# Fitting a nanobody to a GYD domain-containing protein

How can a binder cover a nonpolar patch while satisfying the polar groups around it? That was the problem posed by a largely helical site on a GYD domain-containing protein from Nisaea sp., where aliphatic and aromatic side chains lie beside charged ones. All structures and outcomes here were computed rather than measured, and real binding may differ.

Target: MGVYILRAKWGPEAFKGVLANPADRRGPVEKLMAANKLTLRDMFYSPDRRETVMICEGHYDDVTAYTMIGFATGAFQDTTIENLISTEAMTAAMVSAQKRASAYSAPNEDEIDRILLEE

Starting nanobody: DVQLVESGGGLVQPGGSLRLSCAASGRTSSIYESGWFRQAPGKAREFVVAISSFGITQDAVSLEGRFTISRDNAKNTVYLQINSLRPEDTAVYYCASSKGLWLPFGYHPSQMDYWGQGTLVTVSS

Predicted complex (target, then binder):
Amino acid sequence: MGVYILRAKWGPEAFKGVLANPADRRGPVEKLMAANKLTLRDMFYSPDRRETVMICEGHYDDVTAYTMIGFATGAFQDTTIENLISTEAMTAAMVSAQKRASAYSAPNEDEIDRILLEE
Amino acid sequence: DVQLVESGGGLVQPGGSLRLSCAASGRTSSIYESGWFRQAPGKAREFVVAISSFGITQDAVSLEGRFTISRDNAKNTVYLQINSLRPEDTAVYYCASSKGLWLPFGYHPSQMDYWGQGTLVTVSS
Repeated sequence: MGVYILRAKWGPEAFKGVLANPADRRGPVEKLMAANKLTLRDMFYSPDRRETVMICEGHYDDVTAYTMIGFATGAFQDTTIENLISTEAMTAAMVSAQKRASAYSAPNEDEIDRILLEE
Repeated sequence: DVQLVESGGGLVQPGGSLRLSCAASGRTSSIYESGWFRQAPGKAREFVVAISSFGITQDAVSLEGRFTISRDNAKNTVYLQINSLRPEDTAVYYCASSKGLWLPFGYHPSQMDYWGQGTLVTVSS
């Protein structure tokens, strides 16, 4: 179970649909994601990049299958998946890294200091 | 290939209702979306309603929810229910389907891979 940001670049035919039928498509996209075992957290457009940006929750396998379907159908020209972690999870990782860094650096710093002092 | 055949068009009174059918045959397993477009005299063909292979529907917002799509998978048939008919609904109605999934973007005739021959709906003024 993870959180992901998806970026899906529009193809030329997708752009024609957007212009022909202006509408808020958050609802339909949310249902499509739910049909694929994903929960849509939020959805944005990046007009400068001609992309739809989606933040969703689910298992990585389901996210991957969702993006493969979009690419295989030709509706998207390009998609990217980025895994995100919470600030709480990142804090736990920082604490763990701090403990590991202290254990590793003590012998290495002593070795470096010894070399520099002996000349 | 896929073949689409519409039926159910005709003459109706304003405020009435009509149900159109679109029977599909052939290699339908590659179809992700099916839907209806319409073309009034002298106008461009425009989107009415669609249903995806996931059962998710979308309609043109300008049509104010008067147009509903449904699907019978056992018969490979989609239906268009038109309610509260108005004279401006007079048009040739076309069934269409696509190998693409256009649900996140909206619908344009150029996205459709297969078309029926159309069925005329006339609403008397």

Numbering is sequential along each chain, not an antibody scheme. Each round made substitutions in the parent sequence, the best nanobody so far.

## Round 1

Phe105→Val/Ser110→Asp altered CDR3. Phe105 had nestled among the target's Trp10, Ala14, Val18, Ala75 and Phe76, and Ser110 had hydrogen-bonded to its Glu13. The pair was likely a wash, and the parent sequence stayed.

Val105 kept a backbone hydrogen bond with target Val18 but lost Trp10 and Ala75, while Asp110 formed a salt bridge with target Lys16. The charge pairing may have offset the lost packing.

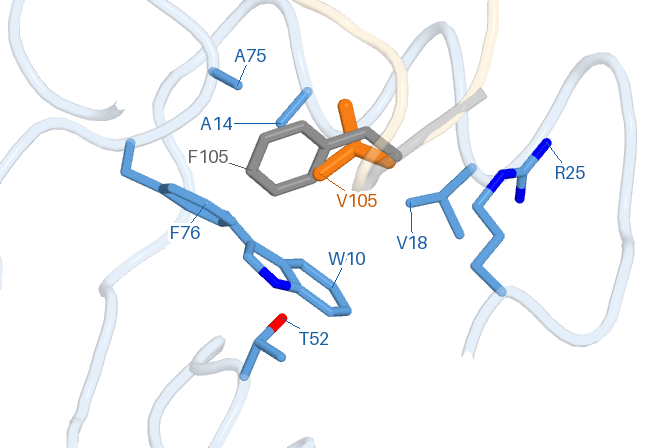
Phe105→Val, with the old side chain gray, the new one orange, and target residues including Trp10, Ala14 and Phe76 blue. In every panel, a dashed line is a polar contact in that particular model; the discussion ignores those that don't recur across predictions.

## Round 2

Phe54→Leu/Ser110→Lys replaced a CDR2 ring lying against target Leu32 and Ala35, along with the serine bonded to target Glu13. The interface was predicted to become far weaker.

The variant could not be placed reliably on the target, so no contacts showed which substitution was responsible.

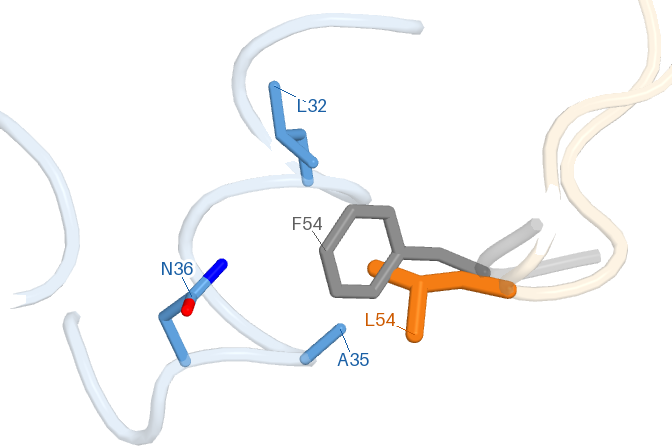
Phe54→Leu beside target Leu32, Ala35 and Asn36.

## Round 3

Tyr32→Asn/Gly106→Glu changed a CDR1 tyrosine resting on target Ile69 and Thr73, and a CDR3 glycine grazing target Gly17, Asn21 and Arg25. The pair was predicted to be highly detrimental to binding.

No dependable arrangement emerged. Glycine fits tight spaces and unusual backbone angles, so glutamate may have disturbed the loop, although losing the tyrosine could also have mattered.

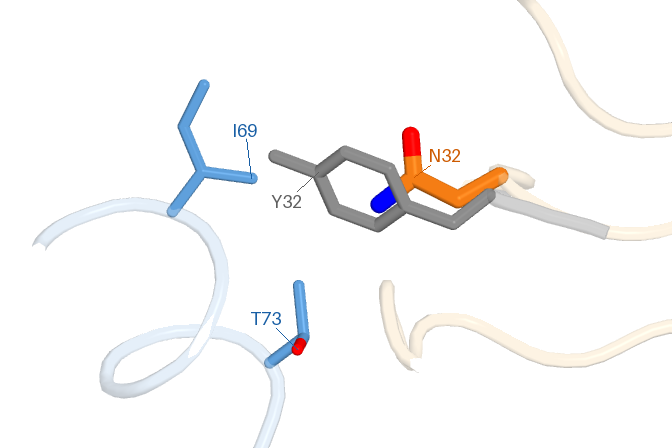
Tyr32→Asn, overlaid on the earlier design's pose, near target Ile69 and Thr73.

## Round 4

Ile56→Val/Pro104→Tyr shortened a CDR2 side chain touching target Lys31 and Leu32, and replaced a CDR3 proline touching target Val29. Binding would probably be improved, and this became the parent sequence.

Tyr104 reached the target's Val29, Leu32, Tyr66, Ala75 and Phe76, and hydrogen-bonded to Tyr66. Val56 added target Pro28, while Phe54 shifted from target Ala35 to Ile69. A ring filling nonpolar space and anchoring its hydroxyl plausibly explained the gain, though neither substitution was tested alone.

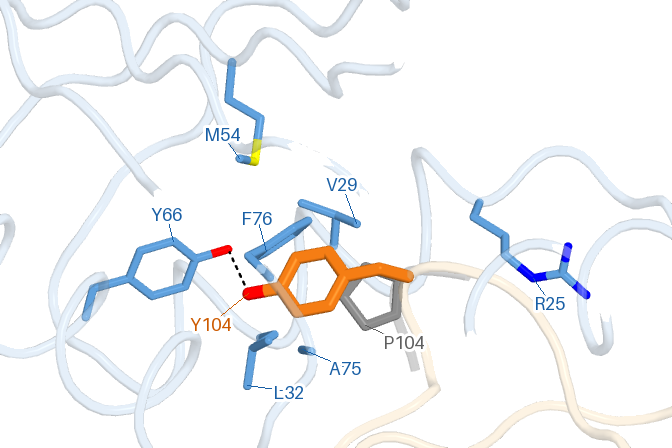
Pro104→Tyr among target residues including Val29, Leu32, Tyr66 and Phe76.

## Round 5

Phe105→Trp/Gly106→Asp enlarged the ring beside target Trp10 and Phe76, and put a charge where glycine had brushed target Gly17. This was likely a major setback.

The modelled complex was too uncertain to interpret. Added bulk at adjacent positions may have kept the loop from seating.

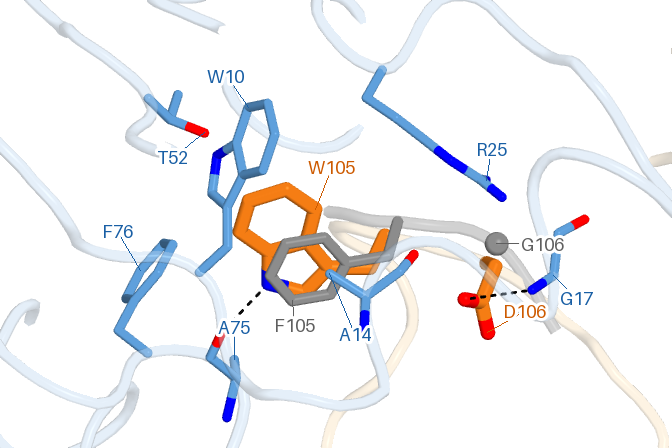
Phe105→Trp/Gly106→Asp near target Trp10, Gly17, Arg25 and Phe76.

## Round 6

Phe105→Glu/Gly106→Leu altered the same segment, where the backbone of Phe105 had bonded to target Val18 and Arg25. A much weaker interface was expected.

No credible binding geometry was found. Burying a carboxylate among nonpolar groups is costly, and leucine may have crowded the glycine's position.

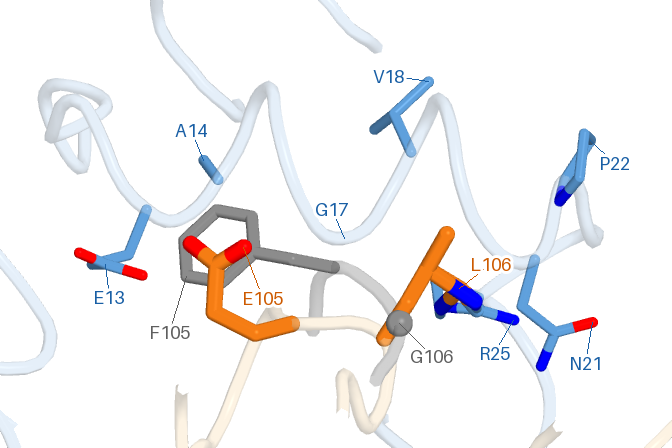
Phe105→Glu/Gly106→Leu near target Ala14, Gly17, Val18 and Asn21.

## Round 7

Tyr104→Gln/Gly106→Leu exchanged the ring bonded to target Tyr66 and the glycine skimming target Asn21. The predicted effect on binding was severely detrimental.

The nanobody's placement was unresolved. Glutamine can hydrogen-bond but lacks a broad nonpolar face, so either substitution could have contributed.

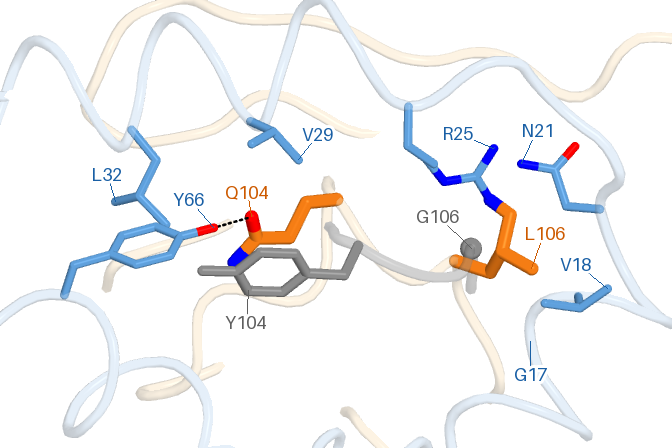
Tyr104→Gln/Gly106→Leu near target Gly17, Asn21, Val29 and Tyr66.

## Round 8

Val56→Ile/His108→Asp changed the valine against target Pro28, Lys31 and Leu32, and a CDR3 histidine against target Lys16 and Ala20. Binding would probably be compromised.

Both new residues kept the same partners, so the contacts did not explain the decline. Asp108 formed no salt bridge with target Lys16, a reminder that neighbouring opposite charges need not pair.

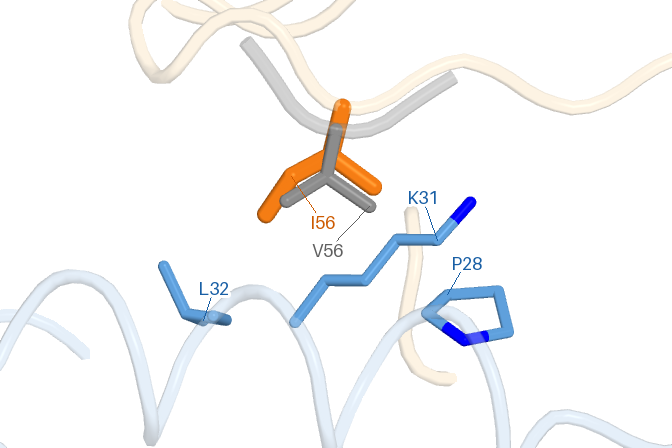
Val56→Ile beside target Pro28, Lys31 and Leu32.

## Round 9

Tyr32→Arg/Gly106→His replaced the tyrosine on target Thr73 and the glycine close to target Arg25. The combination was likely a large step backward.

No trustworthy complex resulted. Every variant replacing Gly106 had fared this way, suggesting a need for glycine, although each also carried another substitution.

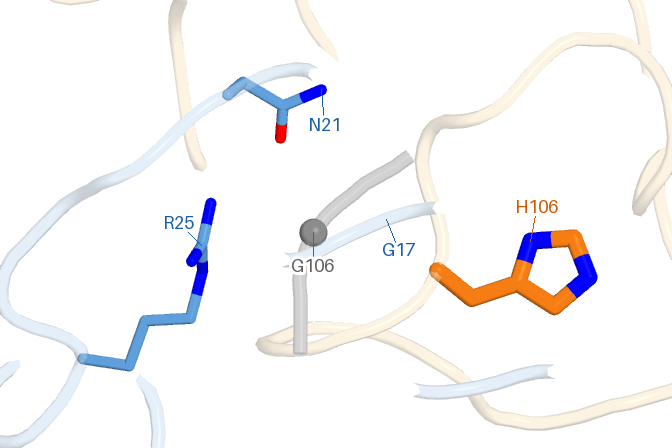
Gly106→His, overlaid on the earlier design's pose, near target Gly17, Asn21 and Arg25.

## Round 10

Ser52→Ala/Phe105→Tyr removed a hydroxyl from a CDR2 residue with no consistent target partner, and added one to the ring beside target Trp10 and Ala75. The interface was predicted to become stronger, and both substitutions entered the parent sequence.

Tyr105 gave up packing against target Val18 and Phe76, but kept its backbone bonds and gained a hydrogen bond to the backbone of target Ala75. Binder Leu101 also met Ala75 and formed a backbone bond with target Thr73. Better pairing of backbone polar groups may have helped, though an indirect effect of Ala52 remained possible.

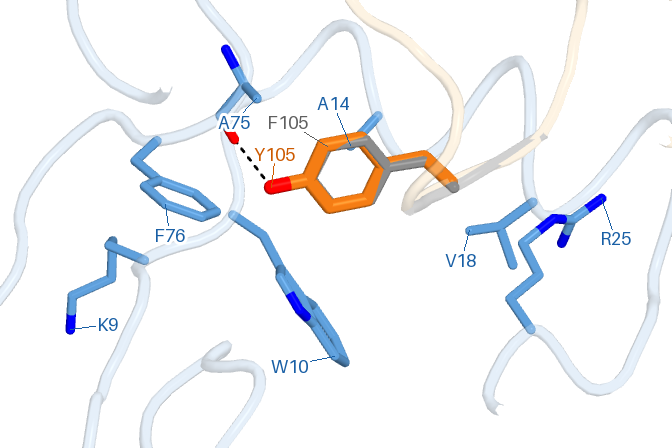
Phe105→Tyr among target residues including Trp10, Ala14, Val18 and Ala75.

## Round 11

Trp102→Phe/Tyr105→Phe shrank a CDR3 ring lying on target Glu13 and removed the hydroxyl bonded to target Ala75. The pair was predicted to be detrimental to binding.

Phe102 found no lasting contact, Phe105 lacked the Ala75 bond, and binder Gln111 lost its bond to the backbone of target Glu13. Losses at either site could account for the result.

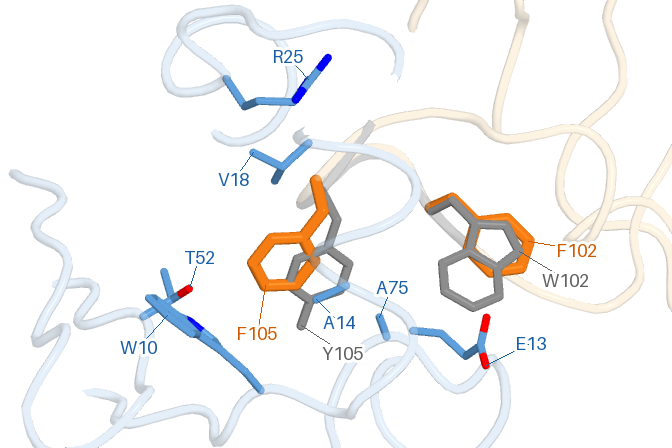
Trp102→Phe/Tyr105→Phe near target Trp10, Glu13 and Ala75.

## Round 12

Tyr104→Trp/Tyr105→His replaced the tyrosines bonded to target Tyr66 and Ala75. Binding would probably be badly compromised.

The new rings kept those hydrogen bonds and even added neighbours, so their own contacts did not explain the drop. Binder Leu101, however, lost its bond to target Thr73 and its contact with Ala75, hinting that different ring shapes displaced the loop.

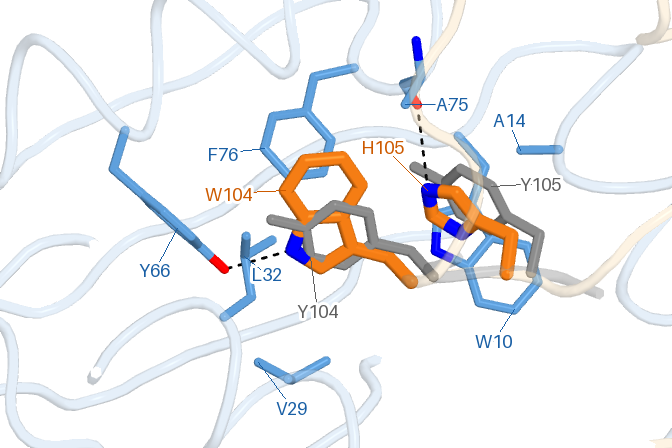
Tyr104→Trp/Tyr105→His near target Trp10, Tyr66, Ala75 and Phe76.

## Round 13

Leu103→Val/Tyr104→Ser shortened adjacent CDR3 residues that had both covered target Val29 and Leu32. This was likely a setback.

Val103 and Ser104 only grazed the target, and the bond to its Tyr66 disappeared. The shorter side chains presumably left nonpolar space unfilled.

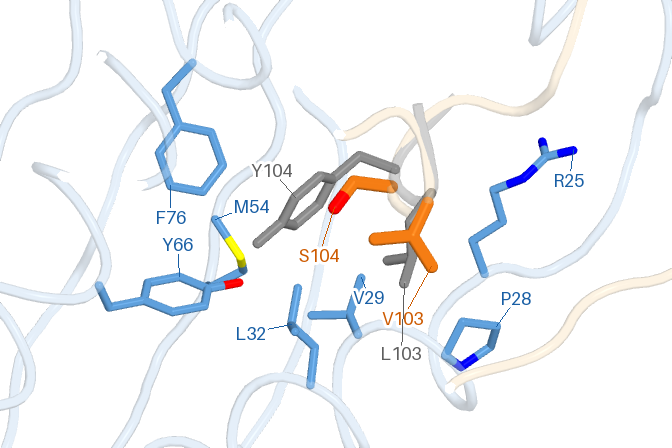
Leu103→Val/Tyr104→Ser near target Pro28, Val29, Leu32 and Tyr66.

## Round 14

Leu103→Ser/Tyr105→Met changed the leucine on target Pro28, Val29 and Leu32, and the tyrosine on target Trp10, Ala14 and Ala75. The interface was expected to become far weaker.

Ser103 scarcely reached the surface, and Met105 lost target Trp10 and the bonds to Arg25 and Ala75. Loosening neighbouring anchors together may explain the size of the loss.

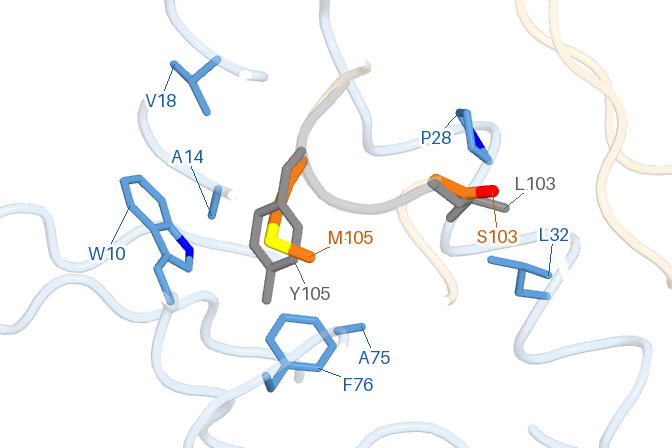
Leu103→Ser/Tyr105→Met near target Trp10, Pro28, Leu32 and Ala75.

## Round 15

Phe54→Tyr/Val56→Ile modified CDR2, where the ring had touched target Leu32 and Ala35, and the valine target Pro28 and Lys31. The pair was predicted to be beneficial for binding and joined the parent sequence.

Tyr54 kept the same partners without a new hydrogen bond, while Ile56 added target Leu32. Fuller coverage of that helix may have helped. Yet Ile56 had also accompanied the decline in round 8, so it could not take the credit alone.

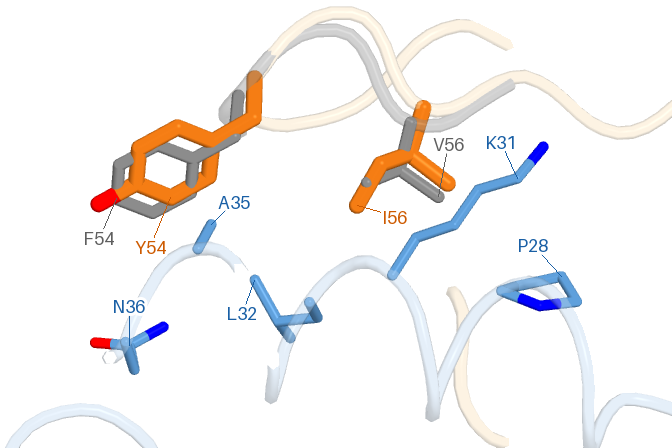
Phe54→Tyr/Val56→Ile beside target Pro28, Lys31, Leu32 and Ala35.

## Round 16

Leu103→Ile/Tyr104→Phe reshaped the side chain on target Pro28 and Leu32, and removed the hydroxyl bonded to target Tyr66. Binding would probably suffer, and the parent sequence stood.

Both residues retained their packing partners, but the Tyr66 hydrogen bond vanished and binder Leu101 lost target Ala75. The missing hydroxyl was a plausible cause, although isoleucine's branching could also have strained the loop.

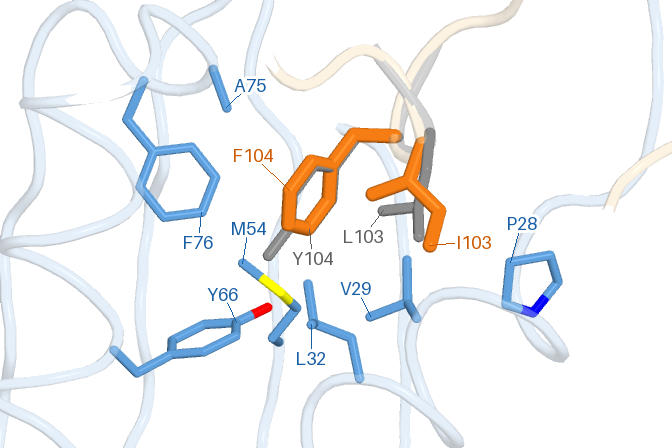
Leu103→Ile/Tyr104→Phe near target Pro28, Leu32, Tyr66 and Phe76.

## What this target wants from a binder

The best design came from round 15 and was predicted to be far better than the start. It carried Ser52→Ala/Phe54→Tyr/Pro104→Tyr/Phe105→Tyr, with position 56 back at isoleucine.

Final nanobody: DVQLVESGGGLVQPGGSLRLSCAASGRTSSIYESGWFRQAPGKAREFVVAIASYGITQDAVSLEGRFTISRDNAKNTVYLQINSLRPEDTAVYYCASSKGLWLYYGYHPSQMDYWGQGTLVTVSS

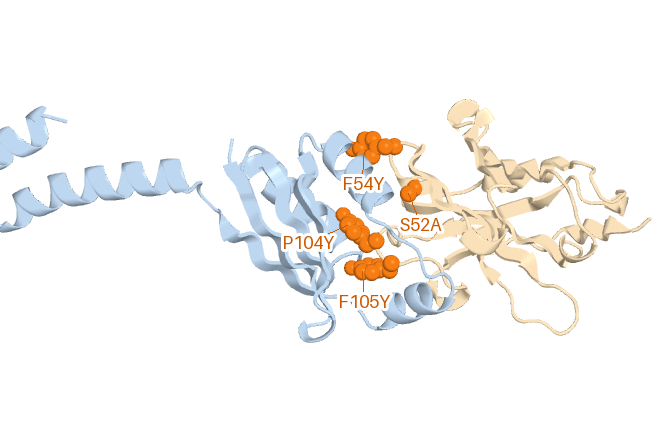
The final complex, with the target pale blue, the binder pale orange, and side chains differing from the start as orange spheres.

The predictions favored a CDR3 that combined nonpolar packing with well-placed hydrogen bonds. Tyrosine suited position 104, covering target Val29, Leu32 and Phe76 while bonding to Tyr66. It also suited 105, lying against target Trp10 and Ala14 while bonding to the Ala75 backbone. Around this core, the preferred binder kept leucines at 101 and 103, tryptophan at 102 and glycine at 106. In CDR2, Tyr54 and Ile56 together covered the helix around target Leu32.

The predictions argued against a side chain at 106, small residues at 103 and 104, and swapping the central tyrosines for other rings. Variants lacking the aromatics at 32 or 54 also fared poorly, as did the one with aspartate at 108. Because substitutions always came in pairs, each single-position preference remained an inference.